Notes on a nanobody against LRP2-binding protein from Schistosoma

Target, LRP2-binding protein (the sequence may be one domain of it): MYLYGIGVKENCDNALFCLSEASARGSLYAKANLIYFYYRRKMFTNVCYLASRMVTCDNFVTTSECIQTFQYRAMSMACFLYALCLKSGKGVQKNELLADQLFSKSVEWDPSLAARYVNLVIAGEL

Starting nanobody, with residues numbered sequentially along the chain, as in the target: QVQLVETGGGLVQPGGSLRLSCTASGFPVRYLEVTWYRQAPGKQRELVAVIEALNGKTNYTDSVRGRFTISRDNTKNMVYLQMNSLKPEDTAVYYCNVNSSPSWGQGTQVTVSS

Backbone model:
């Protein structure tokens, strides 16, 4: 149950440990889910630290289209969650212009993921 | 944390025009799918018009198509419903909401009376 921000809450501590290890190994998928877990736990400084490094990486290349799709989704998650922090000034100095740019990049990376995250914002889960 | 407030209702004669406003706060309205609904006395709430997030594509229920126009102003963080050629059947409380939100505002009363 480790899909983009929709997971089983009882496994939160174990998921955080596993994602942290995979993130250290360079997995974009693990980094995106780690960013999501940090955001849900209101650890906004950690969100902004990881997300700011991830969203500025624009020249990664995947070896397959399936892996590329998951990497695009991971980039969309990072952009969206970082934009939320920038818009509200949580864990980073407020910057609404950059937040708007990152919301737009989130849509470009994965429009379906970005739309789902808007629904999470509406529901109060983000 | 997304909040929507409806304004602009009133009393108008048949054939008249009215513009309703939906003021959004807590999130940029360009990323929201916003729907106008209405509820006439003794009836269920019904969809009137929708404007999609980002692309701004619009859709309308058949009874208002050609008479009502939904639009968005991202600078003011507002969504509008321009209602032209109003009929007594359009009398209702009008609400704006985002898709999947469980909470409703107070709405704004529109009364079309001759």
């Amino acid at each position: 149950m480790y899909l983009y921000g929709i997971g089983v809450k009882e496994n939160c501590d174990n998921a955080l440990f596993c994602l942290s290890e995979a993130s250290a190994r360079g997995s974009l998928y693990a980094k995106a889910n780690l960013i999501y877990f940090y955001y849900r736990r209101k650890m906004f400084t950690n969100v902004c630290y990881l997300a700011s490094r991830m969203v500025t990486c624009d020249n990664f290349v995947t070896t397959s289209e399936c892996i590329q799709t998951f990497q695009y989704r991971a980039m969309s998650m990072a952009c969206f969650l970082y934009a939320l922090c920038l818009k509200s000034g949580k864990g980073v100095q407020k910057n609404e212009l950059l937040a708007d740019q990152l919301f737009s990049k989130s849509v470009e990376w994965d429009p379906s993921l970005a739309a789902r995250y808007v629904n999470l914002v509406i529901a109060g889960e983000l | 944390q997304v909040q929507l407030v409806e304004t602009g209702g009133g009393l108008v004669q048949p054939g008249g025009s009215l513009r309703l406003s939906c003021t959004a706060s807590g999130f940029p309205v360009r990323y929201l799918e916003v729907t106008w609904y209405r509820q006439a006395p003794g009836k269920q709430r019904e969809l009137v018009a929708v404007i999609e997030a980002l692309n701004g594509k619009t859709n309308y229920t058949d009874s208002v198509r050609g008479r009502f126009t939904i639009s968005r102003d991202n600078t003011k963080n507002m969504v509008y419903l321009q209602m032209n050629s109003l009929k007594p059947e359009d009398t209702a409380v009008y609400y704006c909401n985002v898709n999947s939100s469980p909470s409703w505002g107070q709405g704004t009363q529109v009364t079309v009376s001759s």

Everything below, both the structures and the verdicts on binding, comes from computation; nothing here has been measured in an assay.

Step 1. The first substitution is F27Y, in the binder's CDR1 loop. F27 lies against three greasy target residues, F103, V118 and V121. Tyrosine keeps the aromatic ring and adds a polar hydroxyl group. The substitution is predicted to diminish binding, so the running best keeps F27. The model does not settle on a reliable placement for Y27, so its new contacts cannot be listed. A likely reason is that the added hydroxyl suits such greasy surroundings poorly.

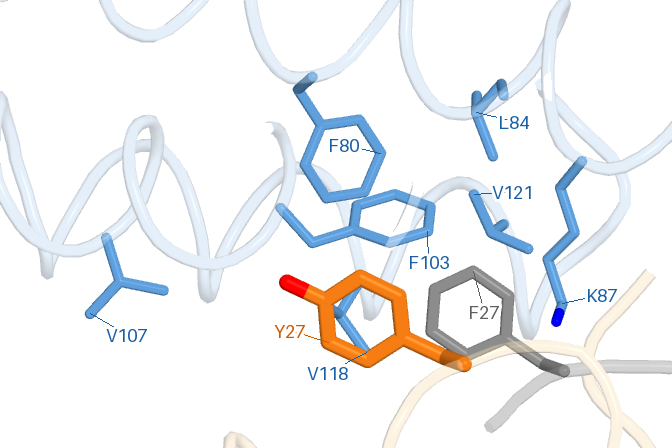
Close-up of F27Y, with the old side chain in gray, the new one in orange and target residues, including F103, V118 and V121, in blue. In every panel, a dashed line is a polar contact in that particular model; the text goes by what most predictions agree on, which may be fewer bonds.

Step 2. R30L changes another CDR1 residue. The binder's R30 forms a salt bridge with the target's D100, pairing a positive charge with a negative one. Leucine is greasy and uncharged. Binding is predicted to diminish, and R30 stays in the running best. L30 has no dependable modelled position, but one thing is certain from its chemistry: it cannot form a salt bridge. Losing that charge pair probably accounts for much of the result.

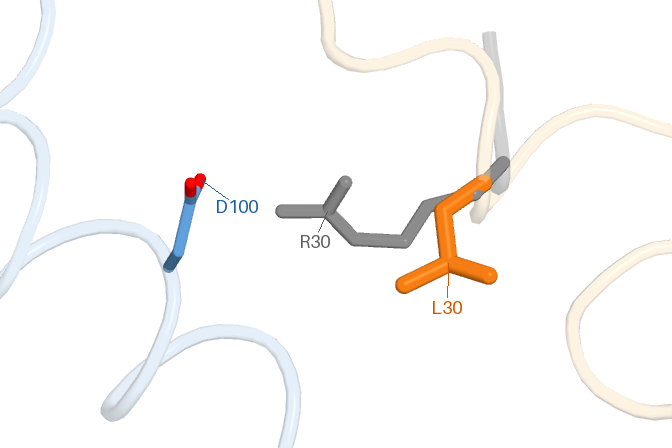
Close-up of R30L beside the target's D100.

Step 3. L32I exchanges two greasy side chains of equal size at the end of CDR1. In the running best, L32 rests against the target's I122. Isoleucine differs from leucine in where its carbon chain branches. This substitution, too, is predicted to diminish binding, and L32 is retained. The placement of I32 is uncertain. Since size and greasiness hardly change, side-chain shape may matter here, though the contacts do not show how.

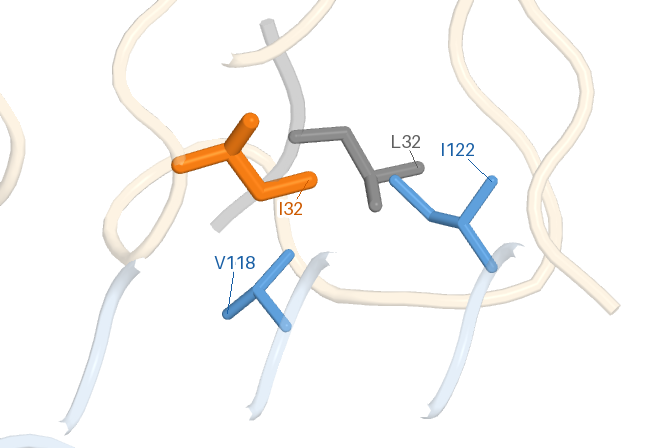
Close-up of L32I near the target's V118 and I122.

Step 4. Three substitutions arrive together: F27S in CDR1, L54F in CDR2 and N99V in CDR3. F27 covers the target's F103, V118 and V121; L54 touches V107; N99 makes only slight contact with N119 and I122. The set is predicted to diminish binding, and none of it is carried forward. No reliable pose emerges for the three new side chains. Serine is small and polar, so lost greasy contact at position 27 may contribute, but the trial cannot separate the three effects.

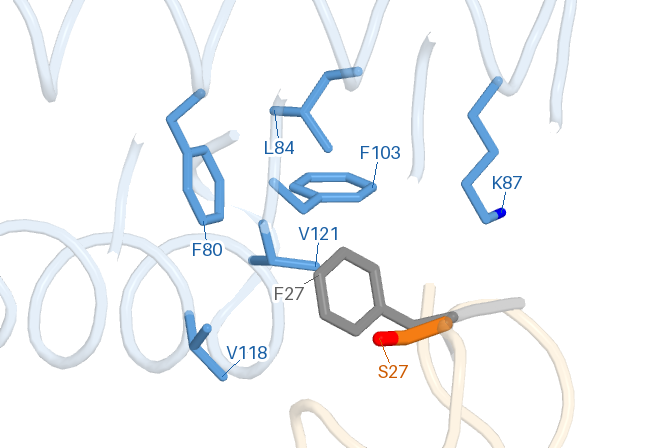
Close-up of F27S, with the variant laid onto the earlier design's pose, near the target's F80, L84, K87, F103, V118 and V121.

Step 5. Another triple combines G26D and R30Y in CDR1 with V98L in CDR3. G26 lightly touches the target's K87, R30 holds its salt bridge with D100, and V98 sits against I122. Together these substitutions are predicted to diminish binding, and the running best is unchanged. The new side chains cannot be placed with confidence. Tyrosine lacks arginine's positive charge, so the loss of the pairing with D100 is a plausible part of the cause. The shares of G26D and V98L remain unknown.

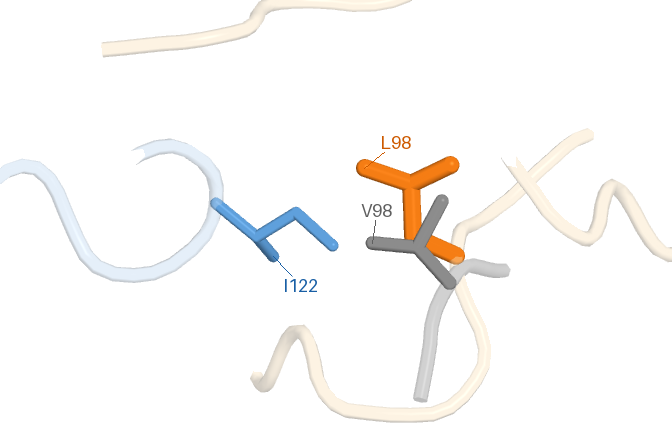
Close-up of V98L beside the target's I122.

Step 6. F27R returns to the CDR1 position that faces the target's F103, V118 and V121. It replaces a greasy aromatic ring with a long, positively charged side chain. The prediction is that this diminishes binding, so F27 remains. R27 has no trustworthy modelled contacts. The probable difficulty is the charge, which is poorly matched to a greasy patch.

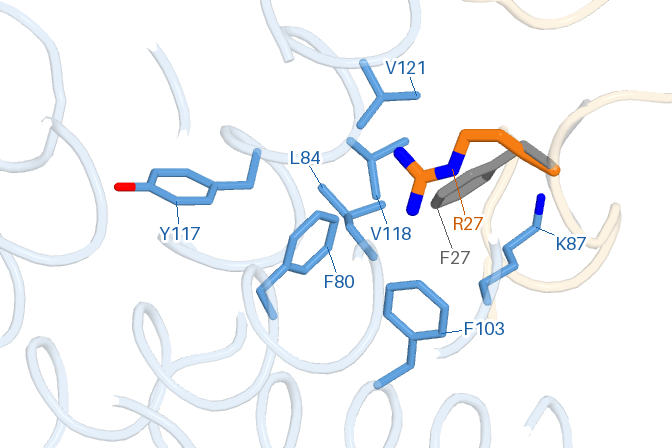
Close-up of F27R, with the variant laid onto the earlier design's pose, near the target's F80, L84, K87, F103, Y117, V118 and V121.

Step 7. R30H tests a different partner for the target's D100. The arginine in the running best carries a firm positive charge and forms a salt bridge. Histidine is shorter and is mostly uncharged at neutral pH. Here as well, the substitution is predicted to diminish binding, and R30 is kept. H30 is not confidently positioned. Its weaker charge and shorter reach probably make it a poorer partner for D100.

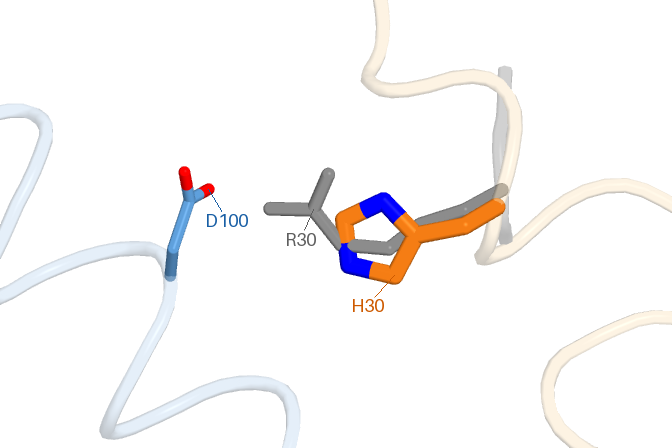
Close-up of R30H beside the target's D100.

Step 8. P28L, L32R and L54R are made together. In CDR1, P28 lies along the target's K87 and L32 meets I122; in CDR2, L54 contacts V107. The combination is predicted to diminish binding, and the running best keeps all three original residues. None of the replacements has a reliable pose. Two of them put positive charge where greasy side chains had met greasy target residues, a likely handicap. The effect of P28L cannot be judged separately.

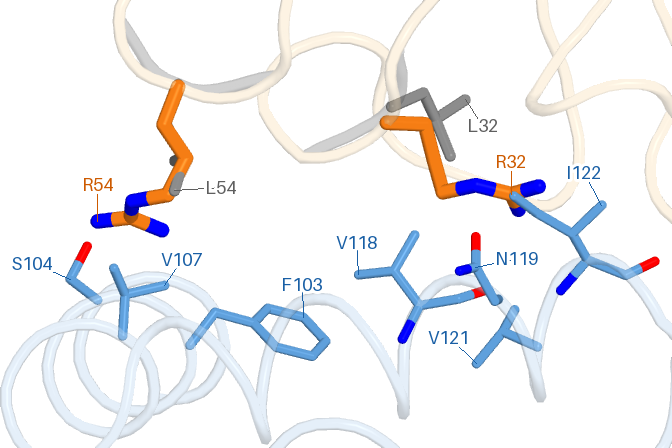
Close-up of L54R and L32R, with the variant laid onto the earlier design's pose, near the target's F103, S104, V107, V118, N119, V121 and I122.

Step 9. G26T alters the start of CDR1, where glycine only lightly touches the target's K87. Threonine adds a small side chain with a polar hydroxyl group. Binding is predicted to diminish, and G26 stays. T26 is not placed with confidence, and the slight contact made by the original glycine does not explain the loss.

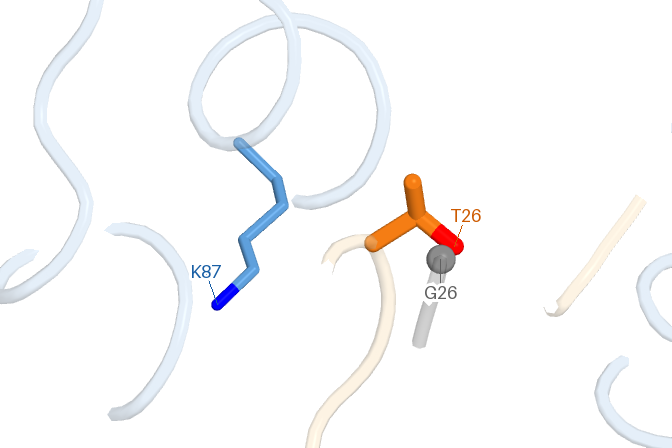
Close-up of G26T beside the target's K87.

Step 10. Y31L and L32M in CDR1 are combined with L54V in CDR2. The side chain of Y31 hydrogen-bonds to the backbone of the target's D100 and also rests against F103; L32 touches I122, and L54 touches V107. The trio is predicted to boost binding, and all three substitutions enter the running best. L31 keeps the contact with F103 but gives up the hydrogen bond. M32 meets I122 only lightly, while V54 still reaches V107. Elsewhere, R30 gains a hydrogen bond to the target's S104, and N99 gains one to N119. These new polar contacts may help, but credit cannot be divided among the three substitutions.

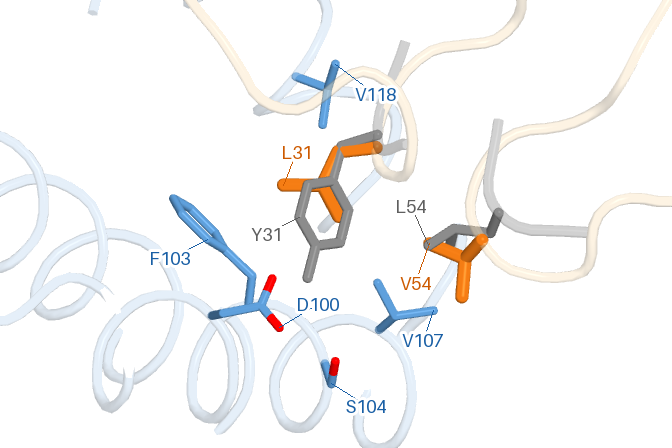
Close-up of Y31L and L54V near the target's D100, F103, S104, V107 and V118.

Step 11. F27L is made on the new running best. F27 still faces the target's F103, V118 and V121, and leucine offers a smaller, non-aromatic greasy side chain. This single substitution is predicted to boost binding greatly, and L27 is carried forward. It contacts the same three target residues. Nearby, P28 now meets F103 and L31 meets V118, although V54 loses V107. Leucine's smaller size may let the neighboring CDR1 residues sit closer to the target while position 27 stays greasy.

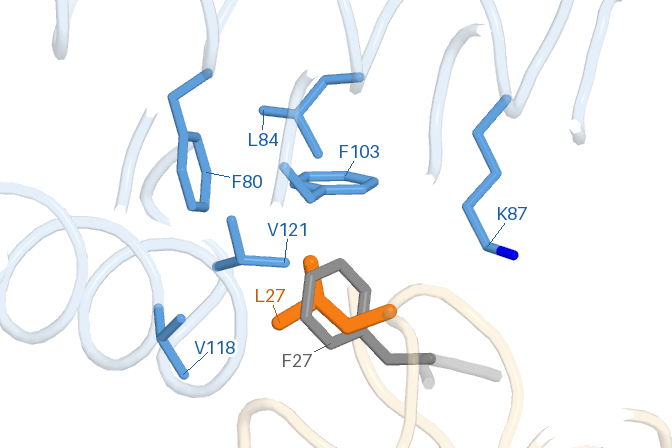
Close-up of F27L near the target's F80, L84, K87, F103, V118 and V121.

Step 12. V54L restores leucine in CDR2. In the running best, V54 has no steady contact with the target. Leucine is also greasy, but slightly larger. The substitution is predicted to boost binding, so L54 joins the running best. It regains a light contact with the target's V107. The extra length probably helps it reach that residue, though so small a contact may not be the whole explanation.

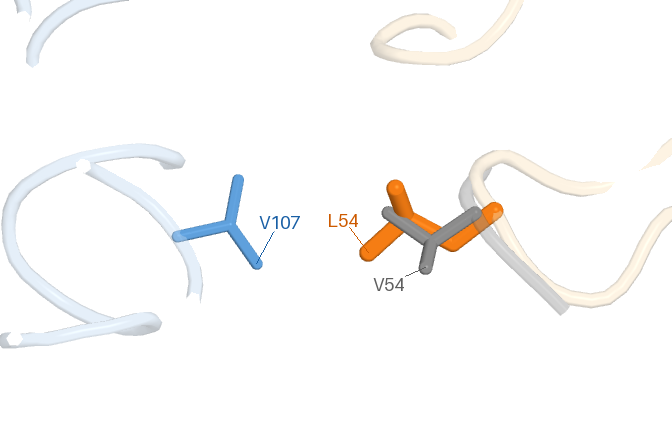
Close-up of V54L beside the target's V107.

Step 13. L31A trims a CDR1 side chain that lies against the target's F103 and V118. Alanine is still nonpolar but much smaller. Binding is predicted to diminish, and L31 remains. A31 touches A115 instead. P28 gains V107 and V118, and R30 gains V107, but L27 loses V118 and R30 loses both its salt bridge with D100 and its hydrogen bond to that residue's backbone. Alanine probably fills too little space to hold the earlier arrangement.

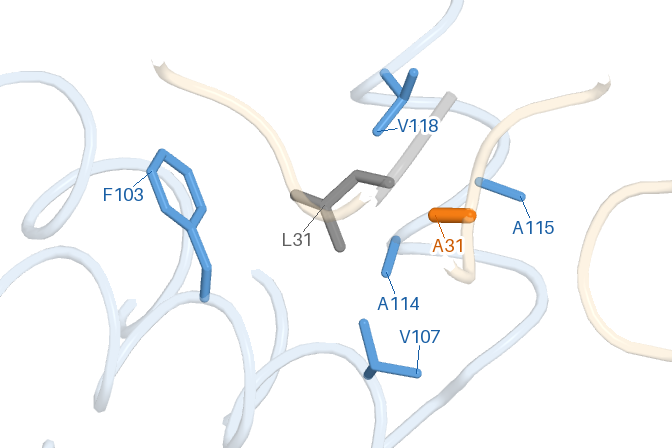
Close-up of L31A near the target's F103, V107, A114, A115 and V118.

Step 14. L31F goes the other way, replacing the leucine that meets the target's F103 and V118 with a larger aromatic side chain. It is predicted to diminish binding greatly, and L31 is kept. F31 retains both contacts and adds V107, yet M32 loses its contact with I122. The bulkier ring may disturb its neighbor, but the contacts alone do not account for so large a drop.

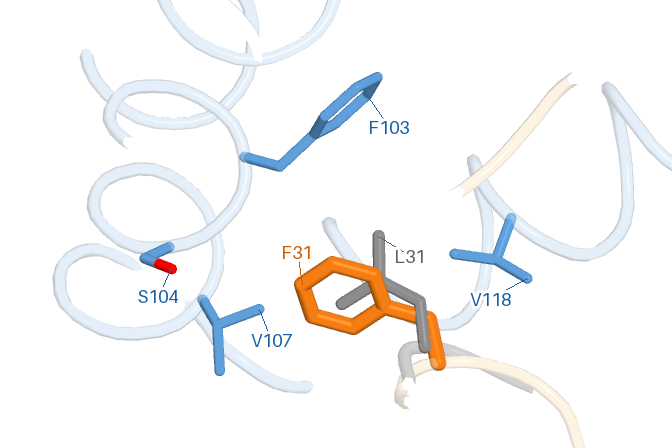
Close-up of L31F near the target's F103, S104, V107 and V118.

Step 15. G26E places a negatively charged side chain at the start of CDR1. In the running best, G26 lightly touches the target's L84 and K87. The substitution is predicted to leave binding about the same, and it is not carried forward. E26 keeps those light contacts and adds equally light ones with F103 and V121. Its charge is opposite to that of K87, but no salt bridge appears, which may be why there is little benefit.

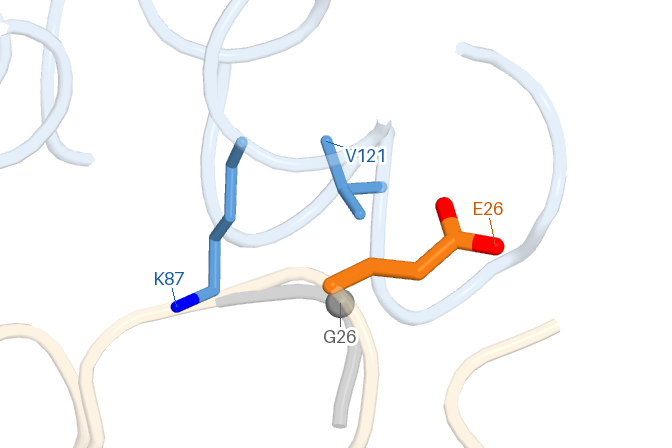
Close-up of G26E near the target's K87 and V121.

Step 16. L27F and L31Y in CDR1 are joined by S100K in CDR3. L27 contacts the target's F80, F103, V118 and V121; L31 contacts F103 and V118; S100 has no steady contact. The set is predicted to diminish binding greatly, and none of it is kept. F27 touches the same four residues. Y31 hydrogen-bonds to both the side chain and the backbone of D100 and rests against F103 and S104, but loses V118. K100 finds no steady partner. Elsewhere, M32 gains V118, L54 makes firmer contact with V107, and N99 exchanges I122 for a hydrogen bond to the backbone of A115. P28 loses F103, and R30 loses its hydrogen bond to the backbone of D100. The gains evidently do not compensate, and the trial cannot say which substitution costs most.

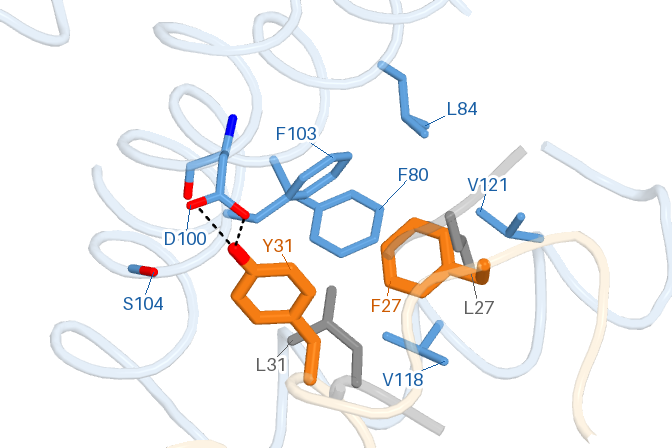
Close-up of L27F and L31Y near the target's F80, L84, D100, F103, S104, V118 and V121.

Step 17. L54F enlarges the CDR2 side chain that lightly touches the target's V107. Phenylalanine is greasy too, but bulkier and aromatic. The substitution is predicted to diminish binding, and L54 stays. F54 actually makes fuller contact with V107, so the local contact does not explain the loss; the extra bulk may carry a cost elsewhere.

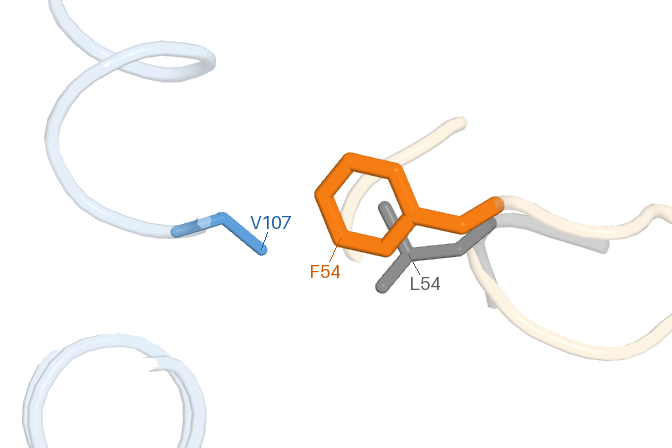
Close-up of L54F beside the target's V107.

The overall best is therefore the design reached at step 12. It differs from the start by F27L, Y31L and L32M, with position 54 back to its original leucine, and it is predicted to bind far better than the starting nanobody.

Final design: QVQLVETGGGLVQPGGSLRLSCTASGLPVRLMEVTWYRQAPGKQRELVAVIEALNGKTNYTDSVRGRFTISRDNTKNMVYLQMNSLKPEDTAVYYCNVNSSPSWGQGTQVTVSS

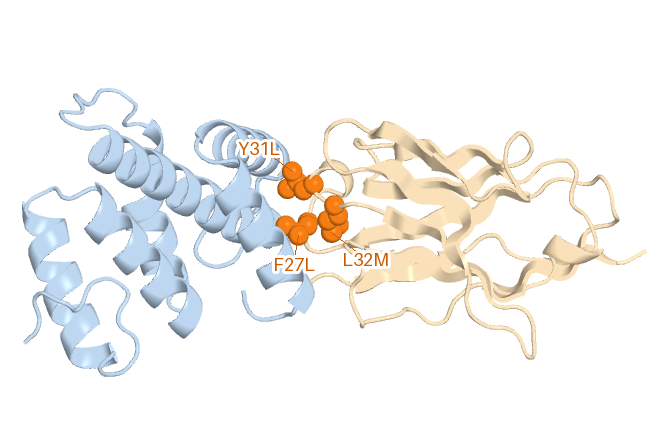
The whole final complex, with the target in pale blue, the binder in pale orange and the side chains that differ from the start as orange spheres.

What this target wants from a binder, as far as the predictions show, is a compact greasy CDR1 surface with one well-placed positive charge. At position 27, they favor leucine against the target's F80, F103, V118 and V121. Phenylalanine is less favored, and tyrosine and arginine also fail to help. Serine was tried only in a group. At position 30, arginine is the side chain to keep, because it pairs with D100 and also hydrogen-bonds to S104; neither leucine nor histidine replaces it well.

At position 31, leucine appears to have a suitable size for F103 and V118: alanine is too small and phenylalanine is strongly disfavored. The original change from tyrosine came with others, so its own benefit is unproven. Position 32 meets I122, and methionine belongs to the best design, but it too arrived in a group. Isoleucine is disfavored there in the starting background.

At position 54, near V107, leucine is favored over both valine and phenylalanine. Position 26 offers little: threonine is disfavored, and glutamate changes almost nothing. V2 and V98 add greasy contact around V121 and I122, while N99 bonds to N119; these supporting roles were tested only in groups or not at all.

The predictions advise against putting charge into the greasy patch, giving up the positive charge opposite D100, or adding aromatic bulk at positions 31 and 54. They also carry a broader lesson: a substitution can gain contacts and still be predicted to bind less well, so the whole interface has to be judged together.